Interviewer: What is the target?

Designer: It is a YerC/YecD family TrpR-related protein from Atopobiaceae, possibly just one domain of it. A 91-residue minibinder meets it at a largely helical site.

Interviewer: The target sequence is MAQASGDMTSRTGRRLCAALSMLGDADEARALLVDLCTPGELADLAQRLEVATLLSEGQSYVAVSAATGASSTTVSRVSKCLLHGAGGYKIVLGRLDERATSHPGGVAEAGLDQGAAAYPGENAAHRPSAEVAAR

The starting binder is SSSSEEEEEENREAEEILRANGLEDFVEDFQRRLRAVKAAGDSGSDAIMDRIFMKYEEMLYEKAKAKGIDDEDYDLLLAFMLRFLKRVVNA

The predicted pose of the binder on its target:
Amino acid sequence: MAQASGDMTSRTGRRLCAALSMLGDADEARALLVDLCTPGELADLAQRLEVATLLSEGQSYVAVSAATGASSTTVSRVSKCLLHGAGGYKIVLGRLDERATSHPGGVAEAGLDQGAAAYPGENAAHRPSAEVAAR
Amino acid sequence: SSSSEEEEEENREAEEILRANGLEDFVEDFQRRLRAVKAAGDSGSDAIMDRIFMKYEEMLYEKAKAKGIDDEDYDLLLAFMLRFLKRVVNA
Repeated sequence: MAQASGDMTSRTGRRLCAALSMLGDADEARALLVDLCTPGELADLAQRLEVATLLSEGQSYVAVSAATGASSTTVSRVSKCLLHGAGGYKIVLGRLDERATSHPGGVAEAGLDQGAAAYPGENAAHRPSAEVAAR
Repeated sequence: SSSSEEEEEENREAEEILRANGLEDFVEDFQRRLRAVKAAGDSGSDAIMDRIFMKYEEMLYEKAKAKGIDDEDYDLLLAFMLRFLKRVVNA
């Protein structure tokens, strides 16, 4: 992993993760993200999540690029993380999808409910679009 | 323009990584297969090319592990291949 993952295991990185885990709702998450990030950083984070969402829904790489405006570097990195990463996208996307199906009017503004997103630890050599499309 | 210049620089970096790790034939094979599907022109060719990209991504991941290619270099290689896919699809 890159140097950034080493930062996430540091004392300050663990403190950031703890802070994020304590947010009670989307308003608090927005407030913290606005305080922590520049507008450009926020847009980048939002774009990465949207890329992961569309890939998980089974859209082609070219379609995802066009829909999000994300660079090939961004799309390929998100794809790698979705397939082979730490599992963060799978956890969050699973929870957002579960929230939406349980509350059809409540778009993806999930309470941080635990989805049944067990990560098997398998090397994700499978076709991600087909696997994600099953969701 | 500045985005295009950044992509060209990243392509040059990716080509150096390919050469350093003996992956030129792997990438040429990927490119040849995409060109063949595009030239055939059948309906659904974009979907077939997308599946080819997915398969080659899986193979690249295993080759990168075996060769000790780090995450940053892997990202450059994969982005290089994705840029090629996009050019072929949009050609």

How do they fit together?

Designer: The binder's third and fourth helices lie against the target's surface from Ser60 to His84, and its first helix reaches one edge. Every structure and outcome here is a computer prediction, with no laboratory measurement behind it.

Interviewer: Should I expect A79Y to boost binding?

Designer: No, expect a steep decline. The binder's Ala79, in helix 4, rests against the target's Thr73. With tyrosine there, no reliable binding arrangement emerges, perhaps because the ring is too bulky for such a close approach. The starting design remains the running best.

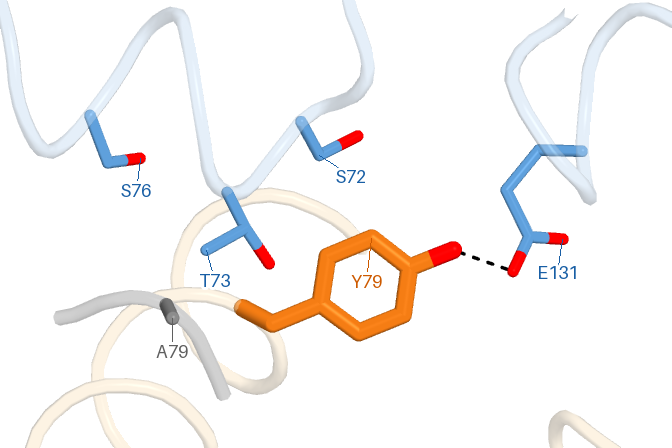
A79Y beside the target's Ser72, Thr73 and Ser76, with the old side chain gray, the new one orange and target residues blue. These views use one predicted model apiece and draw its polar contacts as dashes; the discussion ignores those that don't recur across predictions.

Interviewer: Will the target be bound less tightly after E10Y/D50L/E58V?

Designer: Yes, far less tightly, the prediction says, and the binder's placement becomes uncertain. Its Glu10, in helix 1, normally hydrogen-bonds to the target's Thr73. In helix 3, its Asp50 touches the target's Ser60 and hydrogen-bonds to the backbone of target Tyr61, while Glu58 has no consistent partner. Leucine cannot make Asp50's bond, but no single substitution can be blamed.

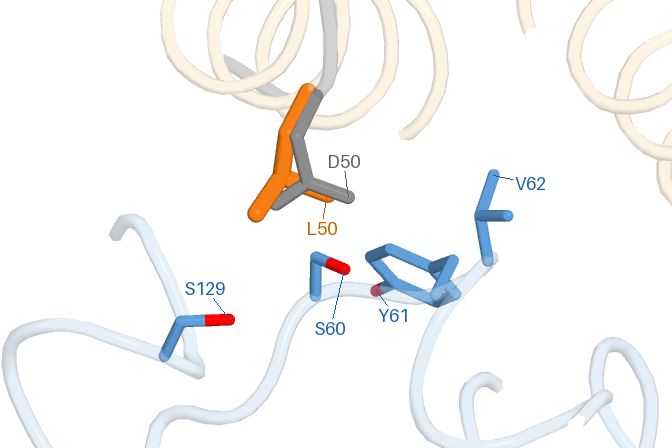
D50L, with the variant overlaid on the earlier pose, near the target's Ser60, Tyr61 and Val62.

Interviewer: If Y61T were the only difference from the running best, would binding remain the same?

Designer: No, it is predicted to fall sharply. The binder has its own Tyr61, in helix 3, lying against the target's His84. Threonine leaves no trustworthy complex, which suggests that a short side chain cannot replace the broad surface an aromatic ring offers histidine.

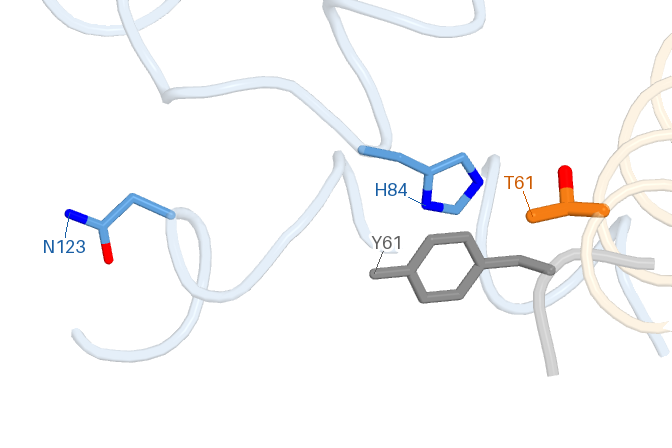
Y61T near the target's His84 and Asn123.

Interviewer: Is D50H likely to boost binding?

Designer: No, expect a large drop. Histidine still touches the target's Ser60, but the hydrogen bond to the target's Tyr61 backbone disappears. The binder shifts, and its Met54 comes away from that tyrosine too. Aspartate's compact carboxylate, a good acceptor for a backbone NH, probably anchors this end of helix 3.

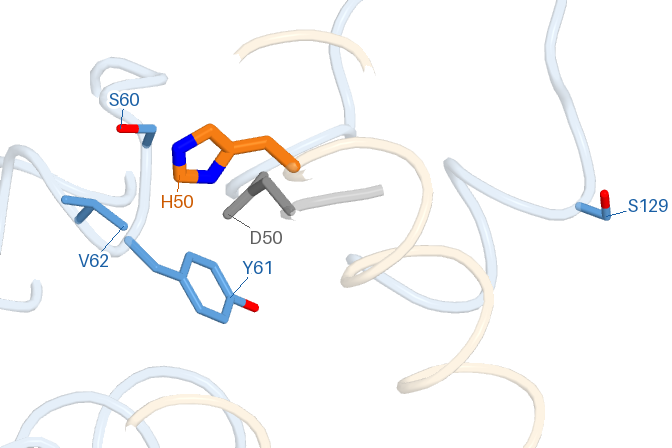
D50H beside the target's Ser60, Tyr61 and Val62.

Interviewer: Will the target be held less tightly after R51H/A79V/L82M?

Designer: Yes, much less tightly in the model. Binder position 51, in helix 3, has no regular contact either way. In helix 4, Val79 still meets the target's Thr73, and Met82 keeps leucine's contacts with target Tyr61, Ser72, Val75 and Ser76. The losses lie elsewhere: the binder's Glu10, Arg83 and Lys86 part from the target's Thr73, Ser72 and Ser65, respectively. Added bulk might be responsible, though the substitutions cannot be separated.

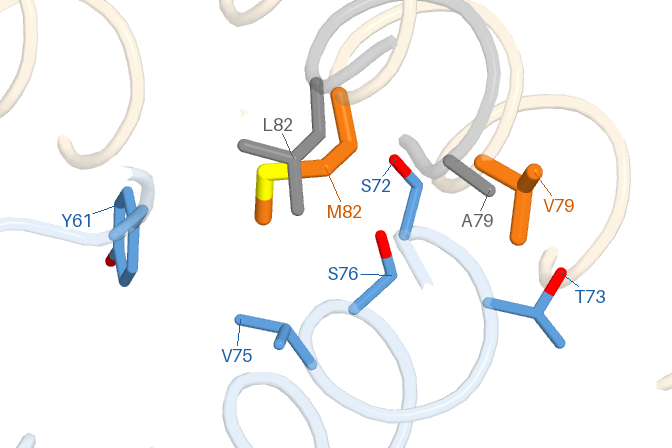
L82M and A79V against the target's Tyr61, Ser72, Thr73, Val75 and Ser76.

Interviewer: With R83K alone, would binding remain the same?

Designer: Yes, it is expected to stay about level. In helix 4, lysine leans on the target's Ser72 just as arginine does, so either long, positive side chain seems adequate. The running best keeps arginine.

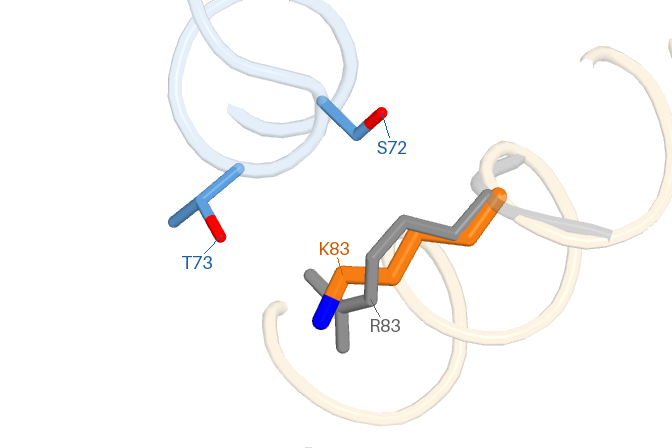
R83K next to the target's Ser72 and Thr73.

Interviewer: Should I expect a boost from E62S?

Designer: No, expect little change. The binder shifts, but neither glutamate nor serine at this helix 3 position engages the target consistently, which may explain the indifference. Glu62 stays.

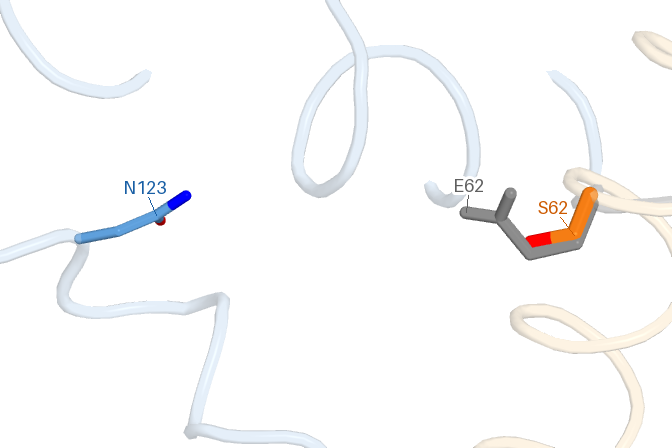
E62S with the target's Asn123.

Interviewer: Does F53Y/E57R/D71V leave the target less tightly bound?

Designer: Yes, the predicted weakening is large. In helix 3, Tyr53 packs against the target's Tyr61 as phenylalanine does, and Arg57 trades glutamate's hydrogen bond to target His84 for one to that tyrosine. In helix 4, position 71 only grazes the target's Lys80, before and after. The binder moves, bringing its Leu78 onto Lys80. These contacts neither explain the decline nor single out a cause.

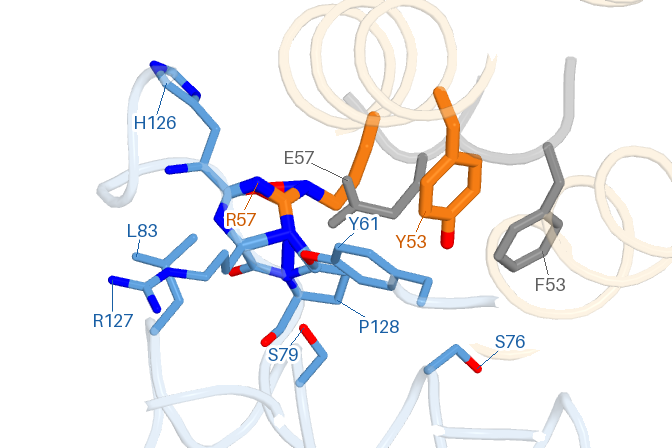
E57R and F53Y near the target's Tyr61, Ser76, Ser79 and Leu83.

Interviewer: If E10K/E57F/A79I were the only changes, would binding hold steady?

Designer: No, computed binding drops steeply, despite new contacts. Phe57 lies against the target's Ser79, Lys80 and Leu83, and Ile79 touches target Ser72 as well as Thr73. The binder's Glu58 bonds to target His84, and its Lys86 reaches target Val62. However, the hydrogen bonds made by the binder's Glu10 and Glu57 are gone, and Lys10 finds no lasting partner. Extra contacts alone do not guarantee a better prediction.

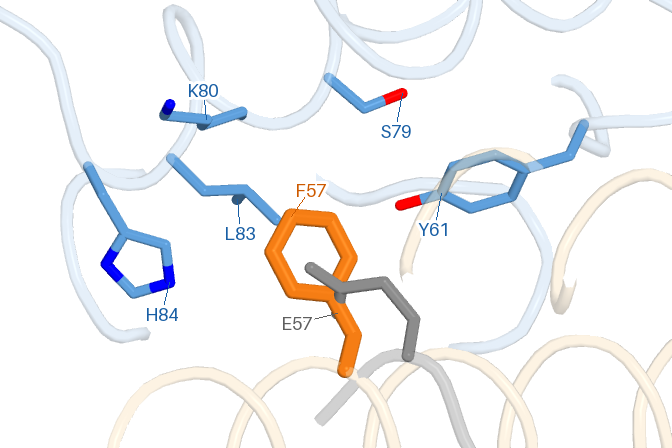
E57F among the target's Tyr61, Ser79, Lys80, Leu83 and His84.

Interviewer: Should E6Q/Y61W/A79L boost binding?

Designer: Yes, a boost is likely, and this variant becomes the running best. Position 6, in helix 1, has no stable contact before or after. Trp61 keeps an aromatic ring on the target's His84, and Leu79 spans target Ser72 and Thr73. The binder shifts, settling its Asp75 against target Lys80, while its Glu10, Arg83 and Lys86 lose the target's Thr73, Ser72 and Ser65, respectively. Tryptophan's broader ring may help, but this combination cannot establish that.

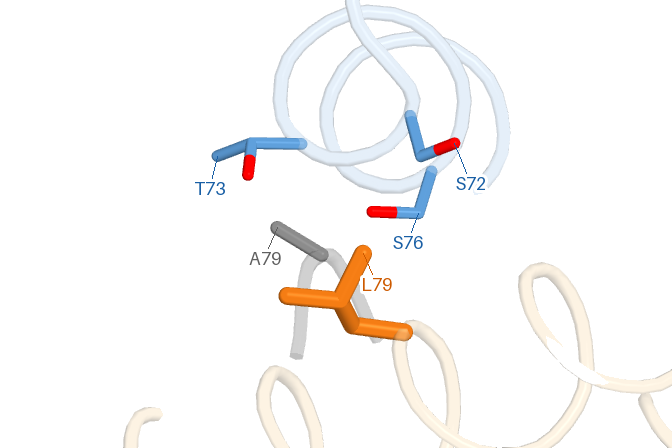
A79L beside the target's Ser72, Thr73 and Ser76.

Interviewer: Will the target be bound less tightly after D50V?

Designer: Yes, far less tightly by this prediction, with no dependable pose. Valine's side chain cannot hydrogen-bond to the target's Tyr61 backbone. Together with the histidine and leucine variants, this points to a specific need for aspartate's short, polar side chain.

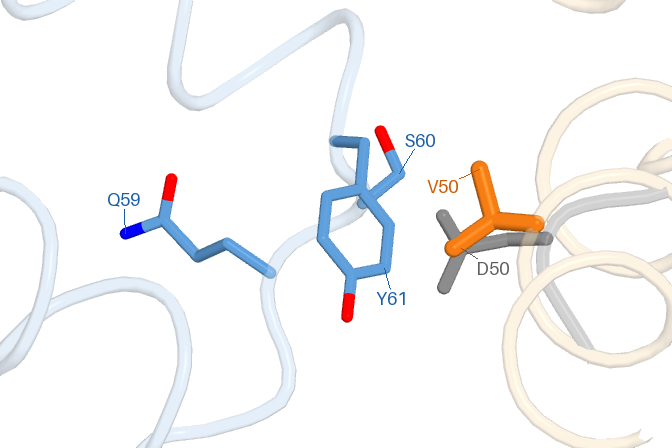
D50V, with the variant overlaid on the earlier pose, near the target's Gln59, Ser60 and Tyr61.

Interviewer: If E57R were the only difference from the running best, would binding remain the same?

Designer: No, it is predicted to increase, and arginine is carried forward. Glutamate touches and hydrogen-bonds to the target's His84. Arginine instead bonds to target Tyr61 and packs against target Leu83, plausibly because its long chain combines a hydrocarbon stretch with a hydrogen-donating tip. The binder shifts, and its Asp75 packs less against target Lys80. The earlier decline with E57R may therefore reflect its companion substitutions or the different background.

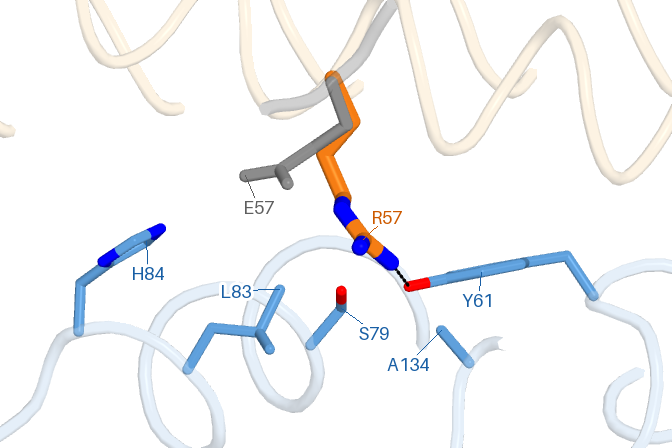
E57R near the target's Tyr61, Ser79, Leu83 and His84.

Interviewer: Would you expect D71E to boost binding?

Designer: No, I expect essentially no change. The binder's Asp71 only brushes the target's Lys80, whereas the longer glutamate forms a salt bridge with it. An exposed ion pair may gain little over contact with water. Aspartate stays.

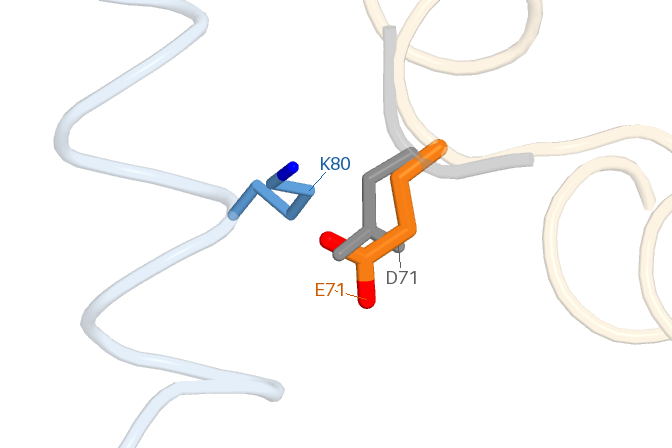
D71E with the target's Lys80.

Interviewer: Is the target bound less tightly after L79A?

Designer: No, more tightly in the prediction, making this the new running best. Alanine still touches the target's Ser72 and Thr73. As the binder resettles, its Glu10 regains the hydrogen bond to Thr73, its Asp71 packs against target Lys80, and its Asp75 forms a hydrogen bond involving the backbone with target Ser76. Its Leu82 does lose that serine. A small side chain apparently lets the helix seat better, so the earlier gain may have come despite leucine.

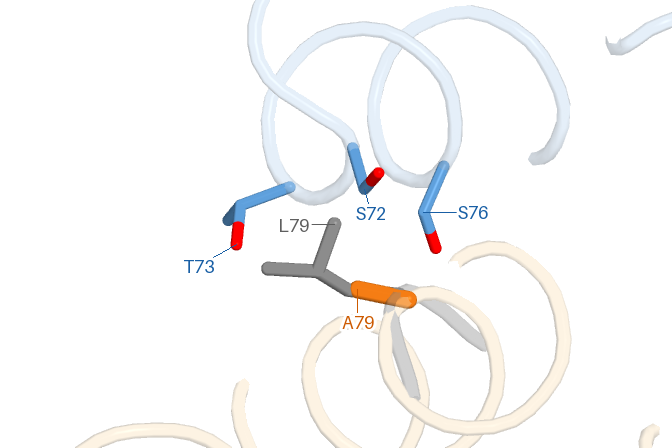
L79A, with the old binder overlaid on the new pose, beside the target's Ser72, Thr73 and Ser76.

Interviewer: With D75E as the only change, would binding stay the same?

Designer: Yes, roughly the same in the model. The binder's Asp75, in helix 4, forms salt bridges with the target's Arg77 and Lys80. Glutamate keeps the Lys80 bridge, the packing against both and the bond to target Ser76, but loses the Arg77 bridge. Either acid seems to suit this positive patch, and aspartate is retained.

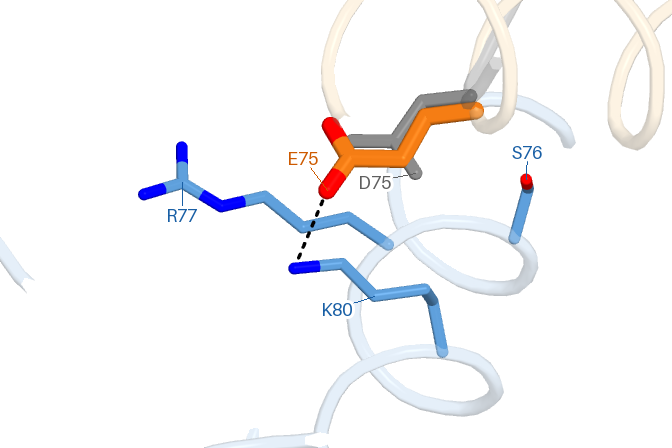
D75E beside the target's Ser76, Arg77 and Lys80.

Interviewer: Should I expect A79K to boost binding?

Designer: No, expect a decline. Lysine keeps alanine's contacts and adds a hydrogen bond to the target's Thr73. But the binder shifts, and although its Leu82 recovers target Ser76, the contacts that its Glu10, Asp71 and Asp75 gain with alanine are lost. Again, extra size here seems to unsettle the neighbors, so Ala79 stays.

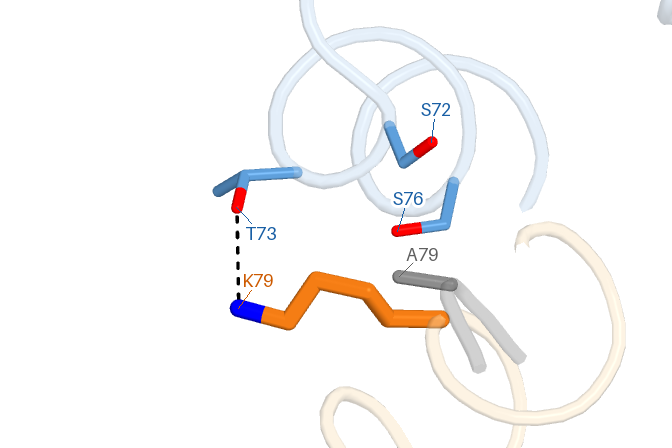
A79K near the target's Ser72, Thr73 and Ser76.

Interviewer: Which design comes out best overall?

Designer: The one carrying E6Q/E57R/Y61W, with alanine restored at position 79. Its predicted binding is far better than the starting design's, and its interface is modelled with confidence.

Its sequence is SSSSEQEEEENREAEEILRANGLEDFVEDFQRRLRAVKAAGDSGSDAIMDRIFMKYREMLWEKAKAKGIDDEDYDLLLAFMLRFLKRVVNA

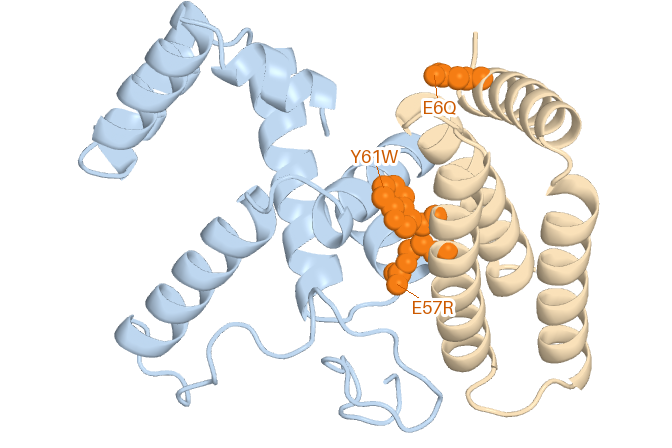
The whole final complex, with the target pale blue, the binder pale orange and side chains that differ from the start as orange spheres.

Interviewer: What does this target want from a binder?

Designer: On helix 3, the predictions favor Asp50 bonding to the target's Tyr61 backbone, Arg57 reaching target Tyr61 and Leu83, and an aromatic at 61 against target His84, though tryptophan's advantage over tyrosine is not isolated. On helix 4, they favor alanine at 79, facing the target's Ser72 and Thr73, and accept either acid at 71 and 75 near target Lys80.

The modelled interface also has the binder's Phe53, Met54 and Leu82 around target Tyr61, its Leu85 and Val89 on target Val62, and its Glu10 and Lys86 bonding to target Thr73 and Ser72, respectively. None of these is varied alone, so their requirements are less certain.

The predictions argue against histidine or a hydrophobic residue at binder position 50, a small side chain such as threonine at 61, and bulk at 79, even when that bulk brings a new hydrogen bond.